# A nanobody against a VOC family protein from Eubacteriales

The site on this target, a VOC family protein from Eubacteriales, poses a problem of mixed chemistry. Its strands and loops place aromatic and aliphatic side chains among basic and acidic ones, so a binder has to cover nonpolar surface while accommodating charges of both signs.

Target sequence: MKFLWTTLHVKNLEESITFYSRIISLQVVNRFKAGKGVEIAFMGNGVEGETLVELLEDENHDNVSFGGAVSIGFSITSVEDMMKSLEERNIKIYGGPFETPDALFFFIKDPSGFTVQLFQYK

The starting binder is a 122-residue nanobody (VHH): QVQLQESGGGLVQAGGSLRLSCAVSGSSFDDYNYGWYRQAPGKQREFVASINTDGRAYYRDSVKGRFTISRDNAKNTVYLQMNSLKPEDTAVYYCNAILAGDRFAFRFRKYWGQGTQVTVSS

Here is the predicted structure of the unmutated complex.
């Protein structure tokens, strides 16, 4: 089995594309209208065979909530540098920094309230 | 079966321009999203640009503002205008076709051309 993608139902597709592009450094690798007010964007590094983040906006969906039980993680080079960059952009840190013997990490929210973990291997 | 034929590659000096063409046959041109990908020696094929059925375009960040994708539905042709070329743009460029509105076609049923070489000298 291969992990193909995760699907996030988002409040605003353009805002989510901007977040996953500028903050997480992913790219739109495919985007299309799926009919009746549904639009989809696949986000990735632009490399063949990668696991993707699928952003789905349904204009007929009035309320979007992820709860607190689900998150996705992305690797970063430096927690210190990333936290400084996010502070300069006025992006709130929702948890951390935390340290384990092998890692540093912290949490932010995407524009739809979905939890994103930013993770540094030591 | 969708068939794709790239042309317009060549050798150009840094700062120069090229226009790539992708002639499409064997199916209904209007039903597909088209894209340009590139592969440098020893690297994975990477996303460059895409254009959907309604003409909306997406770009890899490193080419944004320099490259323009377009489609001519009357000529069944996709174009990539490449301006301000840099040595790092050197690659084989491939066009592709993905059936629009098919959520799974992006991963499992892409049609590719044979590629055209672009070489940017310093």
């Amino acid at each position: 089995m291969k992990f193909l993608w995760t699907t996030l139902h988002v409040k605003n597709l353009e805002e989510s594309i901007t977040f996953y592009s500028r903050i997480i450094s992913l790219q739109v690798v495919n985007r299309f209208k799926a009919g009746k007010g549904v639009e989809i964007a696949f986000m990735g590094n632009g490399v063949e065979g990668e696991t993707l983040v699928e952003l789905l906006e349904d204009e007929n969906h009035d309320n979007v909530s992820f709860g607190g039980a689900v998150s996705i993680g992305f690797s970063i080079t430096s927690v210190e540098d990333m936290m400084k960059s996010l502070e300069e952009r006025n992006i709130k840190i929702y948890g951390g920094p935390f340290e384990t013997p092998d890692a540093l990490f912290f949490f932010i929210k995407d524009p739809s309230g979905f939890t994103v973990q930013l993770f540094q291997y030591k | 079966q969708v068939q794709l034929q790239e042309s317009g590659g060549g050798l150009v000096q840094a700062g120069g321009s090229l226009r790539l063409s992708c002639a499409v046959s064997g199916s209904s041109f209007d039903d597909y999203n088209y894209g340009w990908y590139r592969q440098a020696p020893g690297k994975q094929r990477e996303f460059v640009a895409s254009i959907n059925t309604d003409g909306r375009a997406y770009y890899r960040d490193s080419v944004k503002g320099r490259f323009t994708i377009s489609r001519d539905n009357a000529k069944n042709t996709v174009y990539l205008q490449m301006n301000s070329l840099k040595p790092e743009d050197t690659a084989v460029y491939y066009c592709n076709a993905i059936l629009a509105g098919d959520r799974f076609a992006f991963r499992f049923r892409k049609y590719w051309g044979q590629g055209t070489q672009v070489t940017v000298s310093s």

All complexes here are modeled, and all binding outcomes are predictions drawn from them rather than measurements. Residues are numbered sequentially along each chain, not by an antibody scheme. Each variant is a mutation of the best design so far and is compared with it.

## Binder positions 101 to 103 in CDR3

R103F is predicted to be deleterious. Binder Arg103 forms a salt bridge with target Glu54, which an uncharged ring cannot reproduce, and the variant has no reliably modeled binding position.

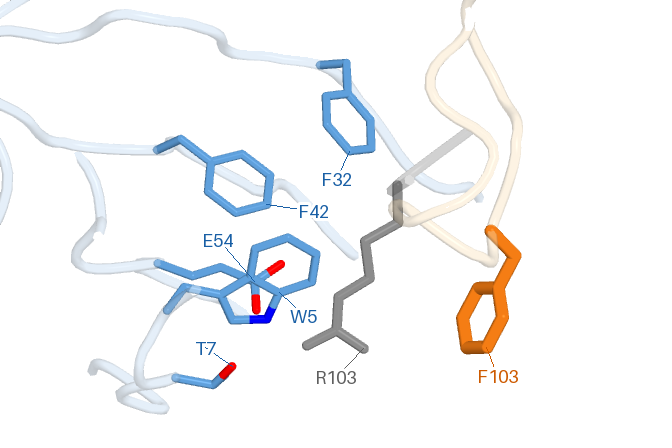
R103F overlaid on the earlier design's pose, with the old side chain gray, the new one orange, and target Trp5, Thr7, Phe32, Phe42 and Glu54 blue. The close-ups each come from a single predicted structure, whose polar contacts are dashed; the discussion ignores those that don't recur across predictions.

R103I is also less likely to bind, by the model, and its placement is equally unresolved. Aromatic and branched replacements fare alike, suggesting that nonpolar bulk cannot substitute for the charge pair with target Glu54.

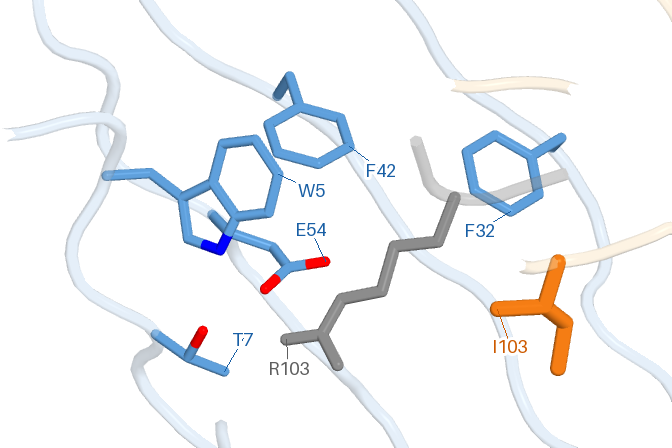
R103I overlaid on the earlier design's pose, with target Trp5, Phe32, Phe42 and Glu54.

With G101R, predicted affinity rises. Binder Gly101 only grazes target Phe32 and Lys33, and the arginine merely brushes Lys33, so local contacts do not explain the gain. Elsewhere, binder framework Arg60 now rests against target Gln27. The mutation is carried forward.

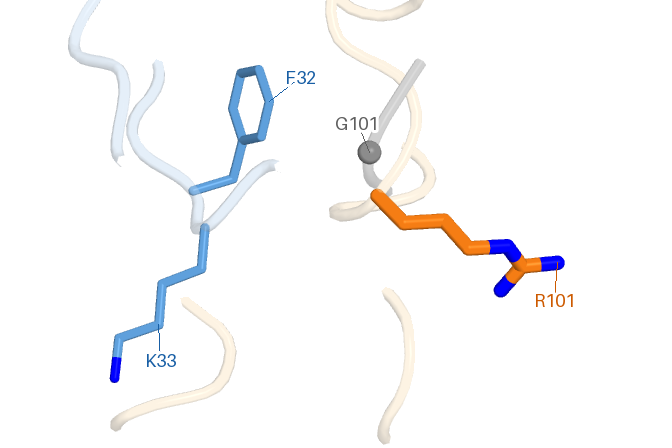
G101R beside target Phe32 and Lys33.

D102P is computed to be strongly unfavorable, and the complex cannot be modeled with confidence. Binder Asp102 has little contact with target Phe32, so the cost may lie in loop shape: proline restricts the backbone right next to binder Arg103.

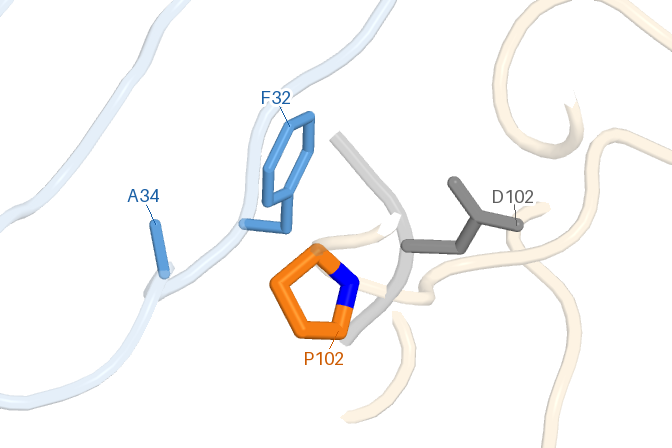
D102P near target Phe32 and Ala34.

## CDR2 and the surface around target Arg31

Y58W is expected to reduce affinity. Binder Tyr58 lies against target Val28 and Arg31 and hydrogen-bonds to the latter, whereas the variant has no dependable pose. Tryptophan is larger and lacks the hydroxyl, and either difference could spoil the fit.

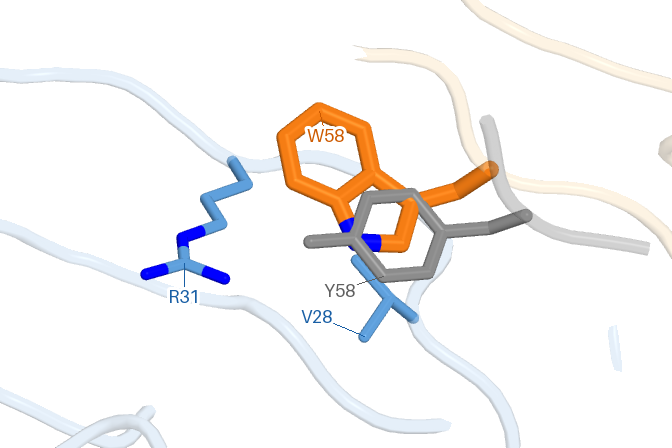
Y58W with target Val28 and Arg31.

R56L makes the design more likely to bind, by the model. Binder Arg56 at this stage forms a salt bridge with target Glu14 but also sits near the like charge of target Arg31. Leucine only skims Arg31, so relief of repulsion plausibly outweighs the lost bridge. Leu56 joins Arg101 in the best design so far.

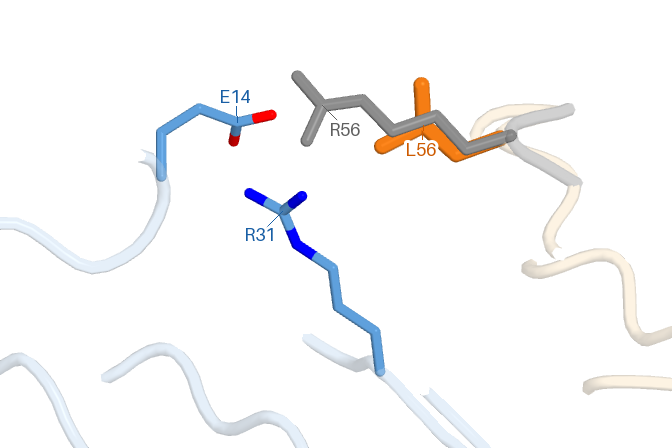
R56L with target Glu14 and Arg31.

Predicted affinity falls with N52D. Binder residue 52 makes only marginal contact with target Arg31 as either asparagine or aspartate. The added negative charge gains no salt bridge, and the contacts leave the decline unexplained.

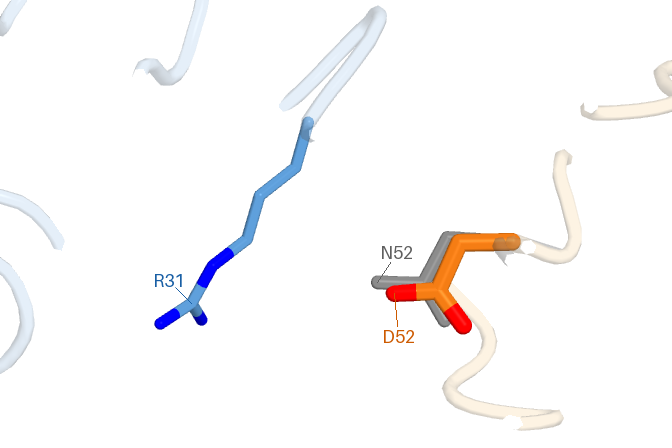
N52D next to target Arg31.

S50N is predicted to be beneficial. Binder Ser50 lightly touches target Val28 and Val29, while asparagine makes similarly faint contact with Val29, Asn30 and Arg31. Binder Arg107 also gains packing against target Gly49, so the benefit may come from a small adjustment of the whole interface. Asn50 is retained alongside Arg101 and Leu56.

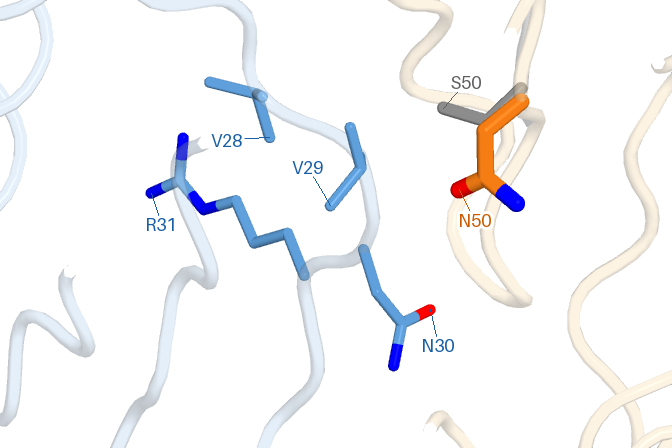
S50N along target Val28, Val29, Asn30 and Arg31.

## Binder positions 103 to 107 in CDR3

R103F, repeated in this background, is computed to be strongly unfavorable. Binder Arg103 now lies against target Phe32 and Ile40 as well as pairing with Glu54, and the phenylalanine variant again cannot be placed reliably. Arginine probably suits this spot because it offers both a long stem for packing and a charged tip.

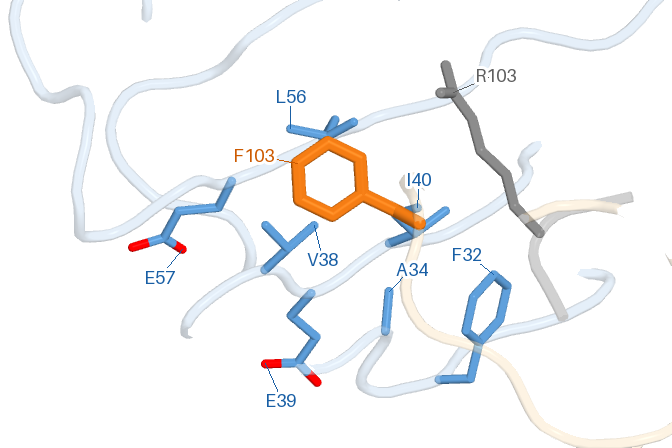
R103F overlaid on the earlier design's pose, with target Phe32, Ala34, Ile40 and Leu56 among the residues drawn.

R107K is predicted to be neutral. Binder Arg107 contacts target Leu4, Trp5 and Gly49 and hydrogen-bonds to the backbone of Gly49 and Glu50. Lysine keeps the Trp5 contact and the Glu50 bond and picks up Leu52, so either long, basic side chain appears to serve. Arg107 stays.

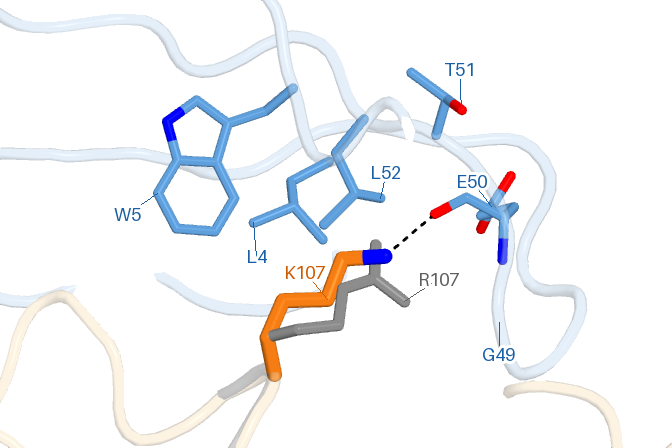
R107K with target Leu4, Trp5, Gly49, Glu50 and Leu52.

F106Y leaves predicted affinity essentially unchanged and is not adopted. Either ring at binder position 106 covers target Val29, Asn30 and Leu52, and the hydroxyl adds no new interaction.

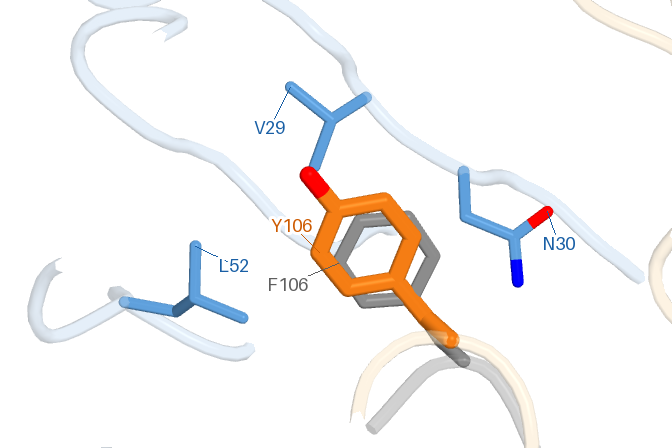
F106Y against target Val29, Asn30 and Leu52.

F106N is likewise computed to be neutral. Asparagine trades the ring's contacts for one with target Phe42, while binder Arg60, Arg103 and Arg107 lose their packing against target Gln27, Phe32 and Gly49, respectively. The contacts do not explain this tolerance, but a ring seems dispensable here. Phe106 remains in place.

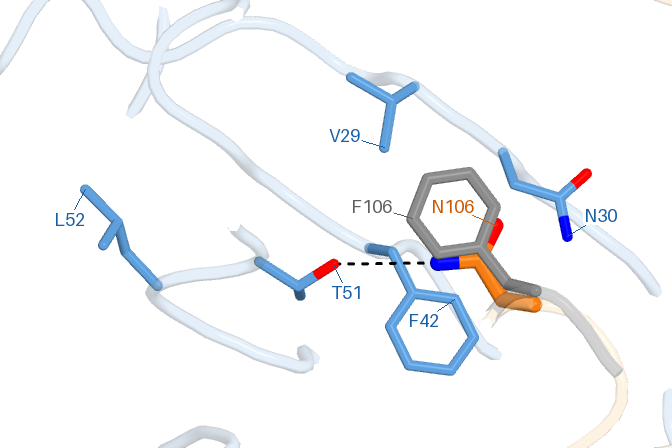
F106N with target Val29, Asn30, Phe42 and Leu52.

## Contacts with the target strands from all three CDRs

With N33L in CDR1, predicted affinity falls sharply. Binder Asn33 hydrogen-bonds to target Asn30 and to the backbone of Arg31, whereas leucine simply leans on Phe32. Binder Phe47, Arg103 and Arg107 also lose contact with target Gln27, Phe32 and Leu4, respectively. The amide probably helps align the binder along this strand, which a hydrocarbon side chain cannot do.

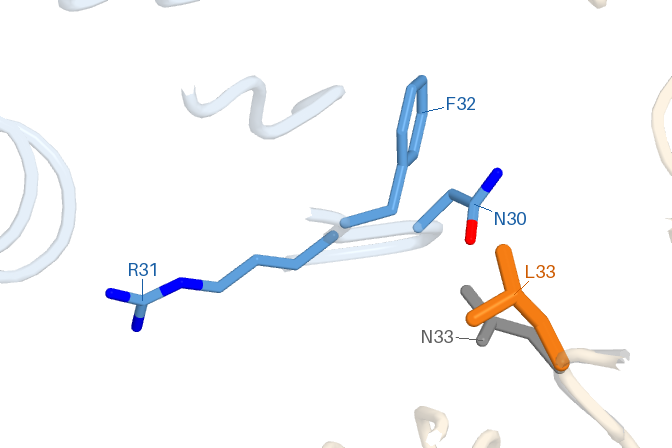
N33L beside target Asn30, Arg31 and Phe32.

Y58V in CDR2 is predicted to be deleterious. Valine still touches target Val28 but loses tyrosine's packing and hydrogen bond with Arg31, probably for lack of reach and a polar tip. Binder Asn50 gains contact with target Asn30, and binder Asn52 replaces Asn33 in bonding to the target Arg31 backbone. However, binder Asp54 loses its salt bridge with target Lys33, and binder Phe47 leaves target Gln27.

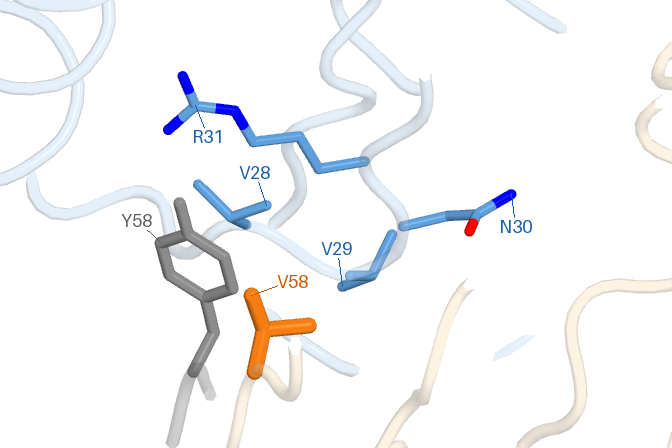
Y58V with target Val28, Val29, Asn30 and Arg31.

F108V in CDR3 is expected to have little effect on affinity. Binder Phe108 rests on target Leu4, while valine makes no lasting contact. Nearby, binder Arg107 exchanges its interactions with target Gly49 for a bond to the Leu4 backbone. Binder Phe47 gains contact with target Val28, and binder Arg103 loses target Phe32. These shifts may offset one another, and Phe108 is kept.

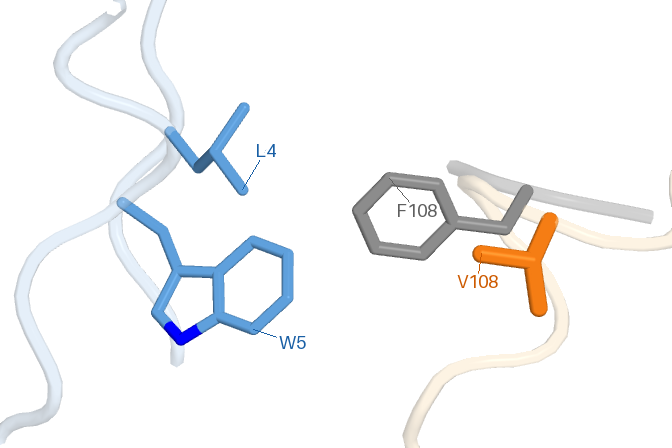
F108V near target Leu4 and Trp5.

Y58K is far less likely to bind, by the model, and yields no trustworthy complex. Lysine removes the binder's ring and hydroxyl and would bring a positive charge toward target Arg31. That repulsion may explain why the penalty is large, beyond the cost of simply losing tyrosine.

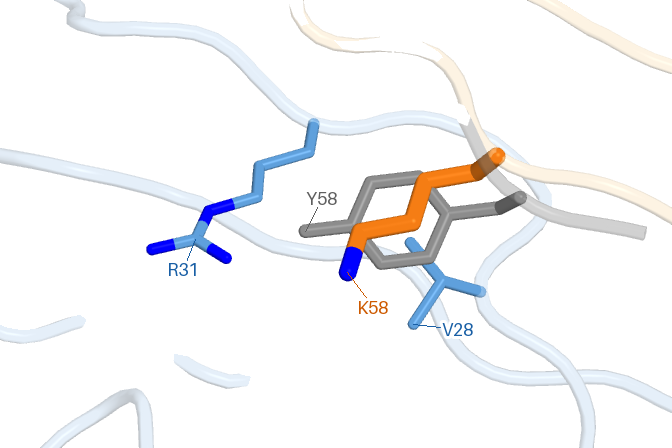
Y58K with target Val28 and Arg31.

## The assembled interface

The best design overall is S50N+R56L+G101R. It is far more likely to bind than the starting nanobody, by the model, although its predicted interface carries only moderate confidence.

Final sequence: QVQLQESGGGLVQAGGSLRLSCAVSGSSFDDYNYGWYRQAPGKQREFVANINTDGLAYYRDSVKGRFTISRDNAKNTVYLQMNSLKPEDTAVYYCNAILARDRFAFRFRKYWGQGTQVTVSS

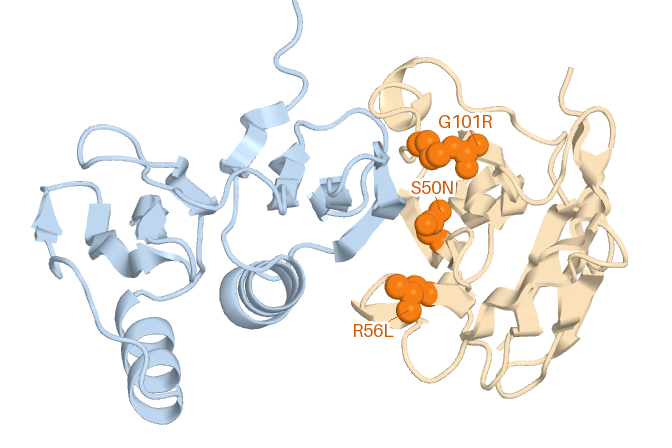
The final complex, with the target pale blue, the binder pale orange and the side chains that differ from the start as orange spheres.

The predictions favor a binder that keeps three anchors: Arg103 pairing with target Glu54 beside Phe32 and Ile40, Tyr58 supplying a ring and hydrogen bond at target Val28 and Arg31, and Asn33 bonding to target Asn30 and the Arg31 backbone. They also favor Asn50, Leu56 and Arg101 in the binder, although these touch the target only lightly.

Binder position 107 accepts either arginine or lysine, and positions 106 and 108 each tolerate loss of their ring. Other modeled contacts remain untested by mutation, including binder Phe104 on target Trp5, binder Phe47 on target Val29 and Gly46, and binder Arg45 and Lys110 paired with target Glu48.

In the binder, the predictions argue against nonpolar replacements at 33 and 103, tryptophan or valine at 58, proline at 102, aspartate at 52, and positive charge at 56 or 58, close to target Arg31.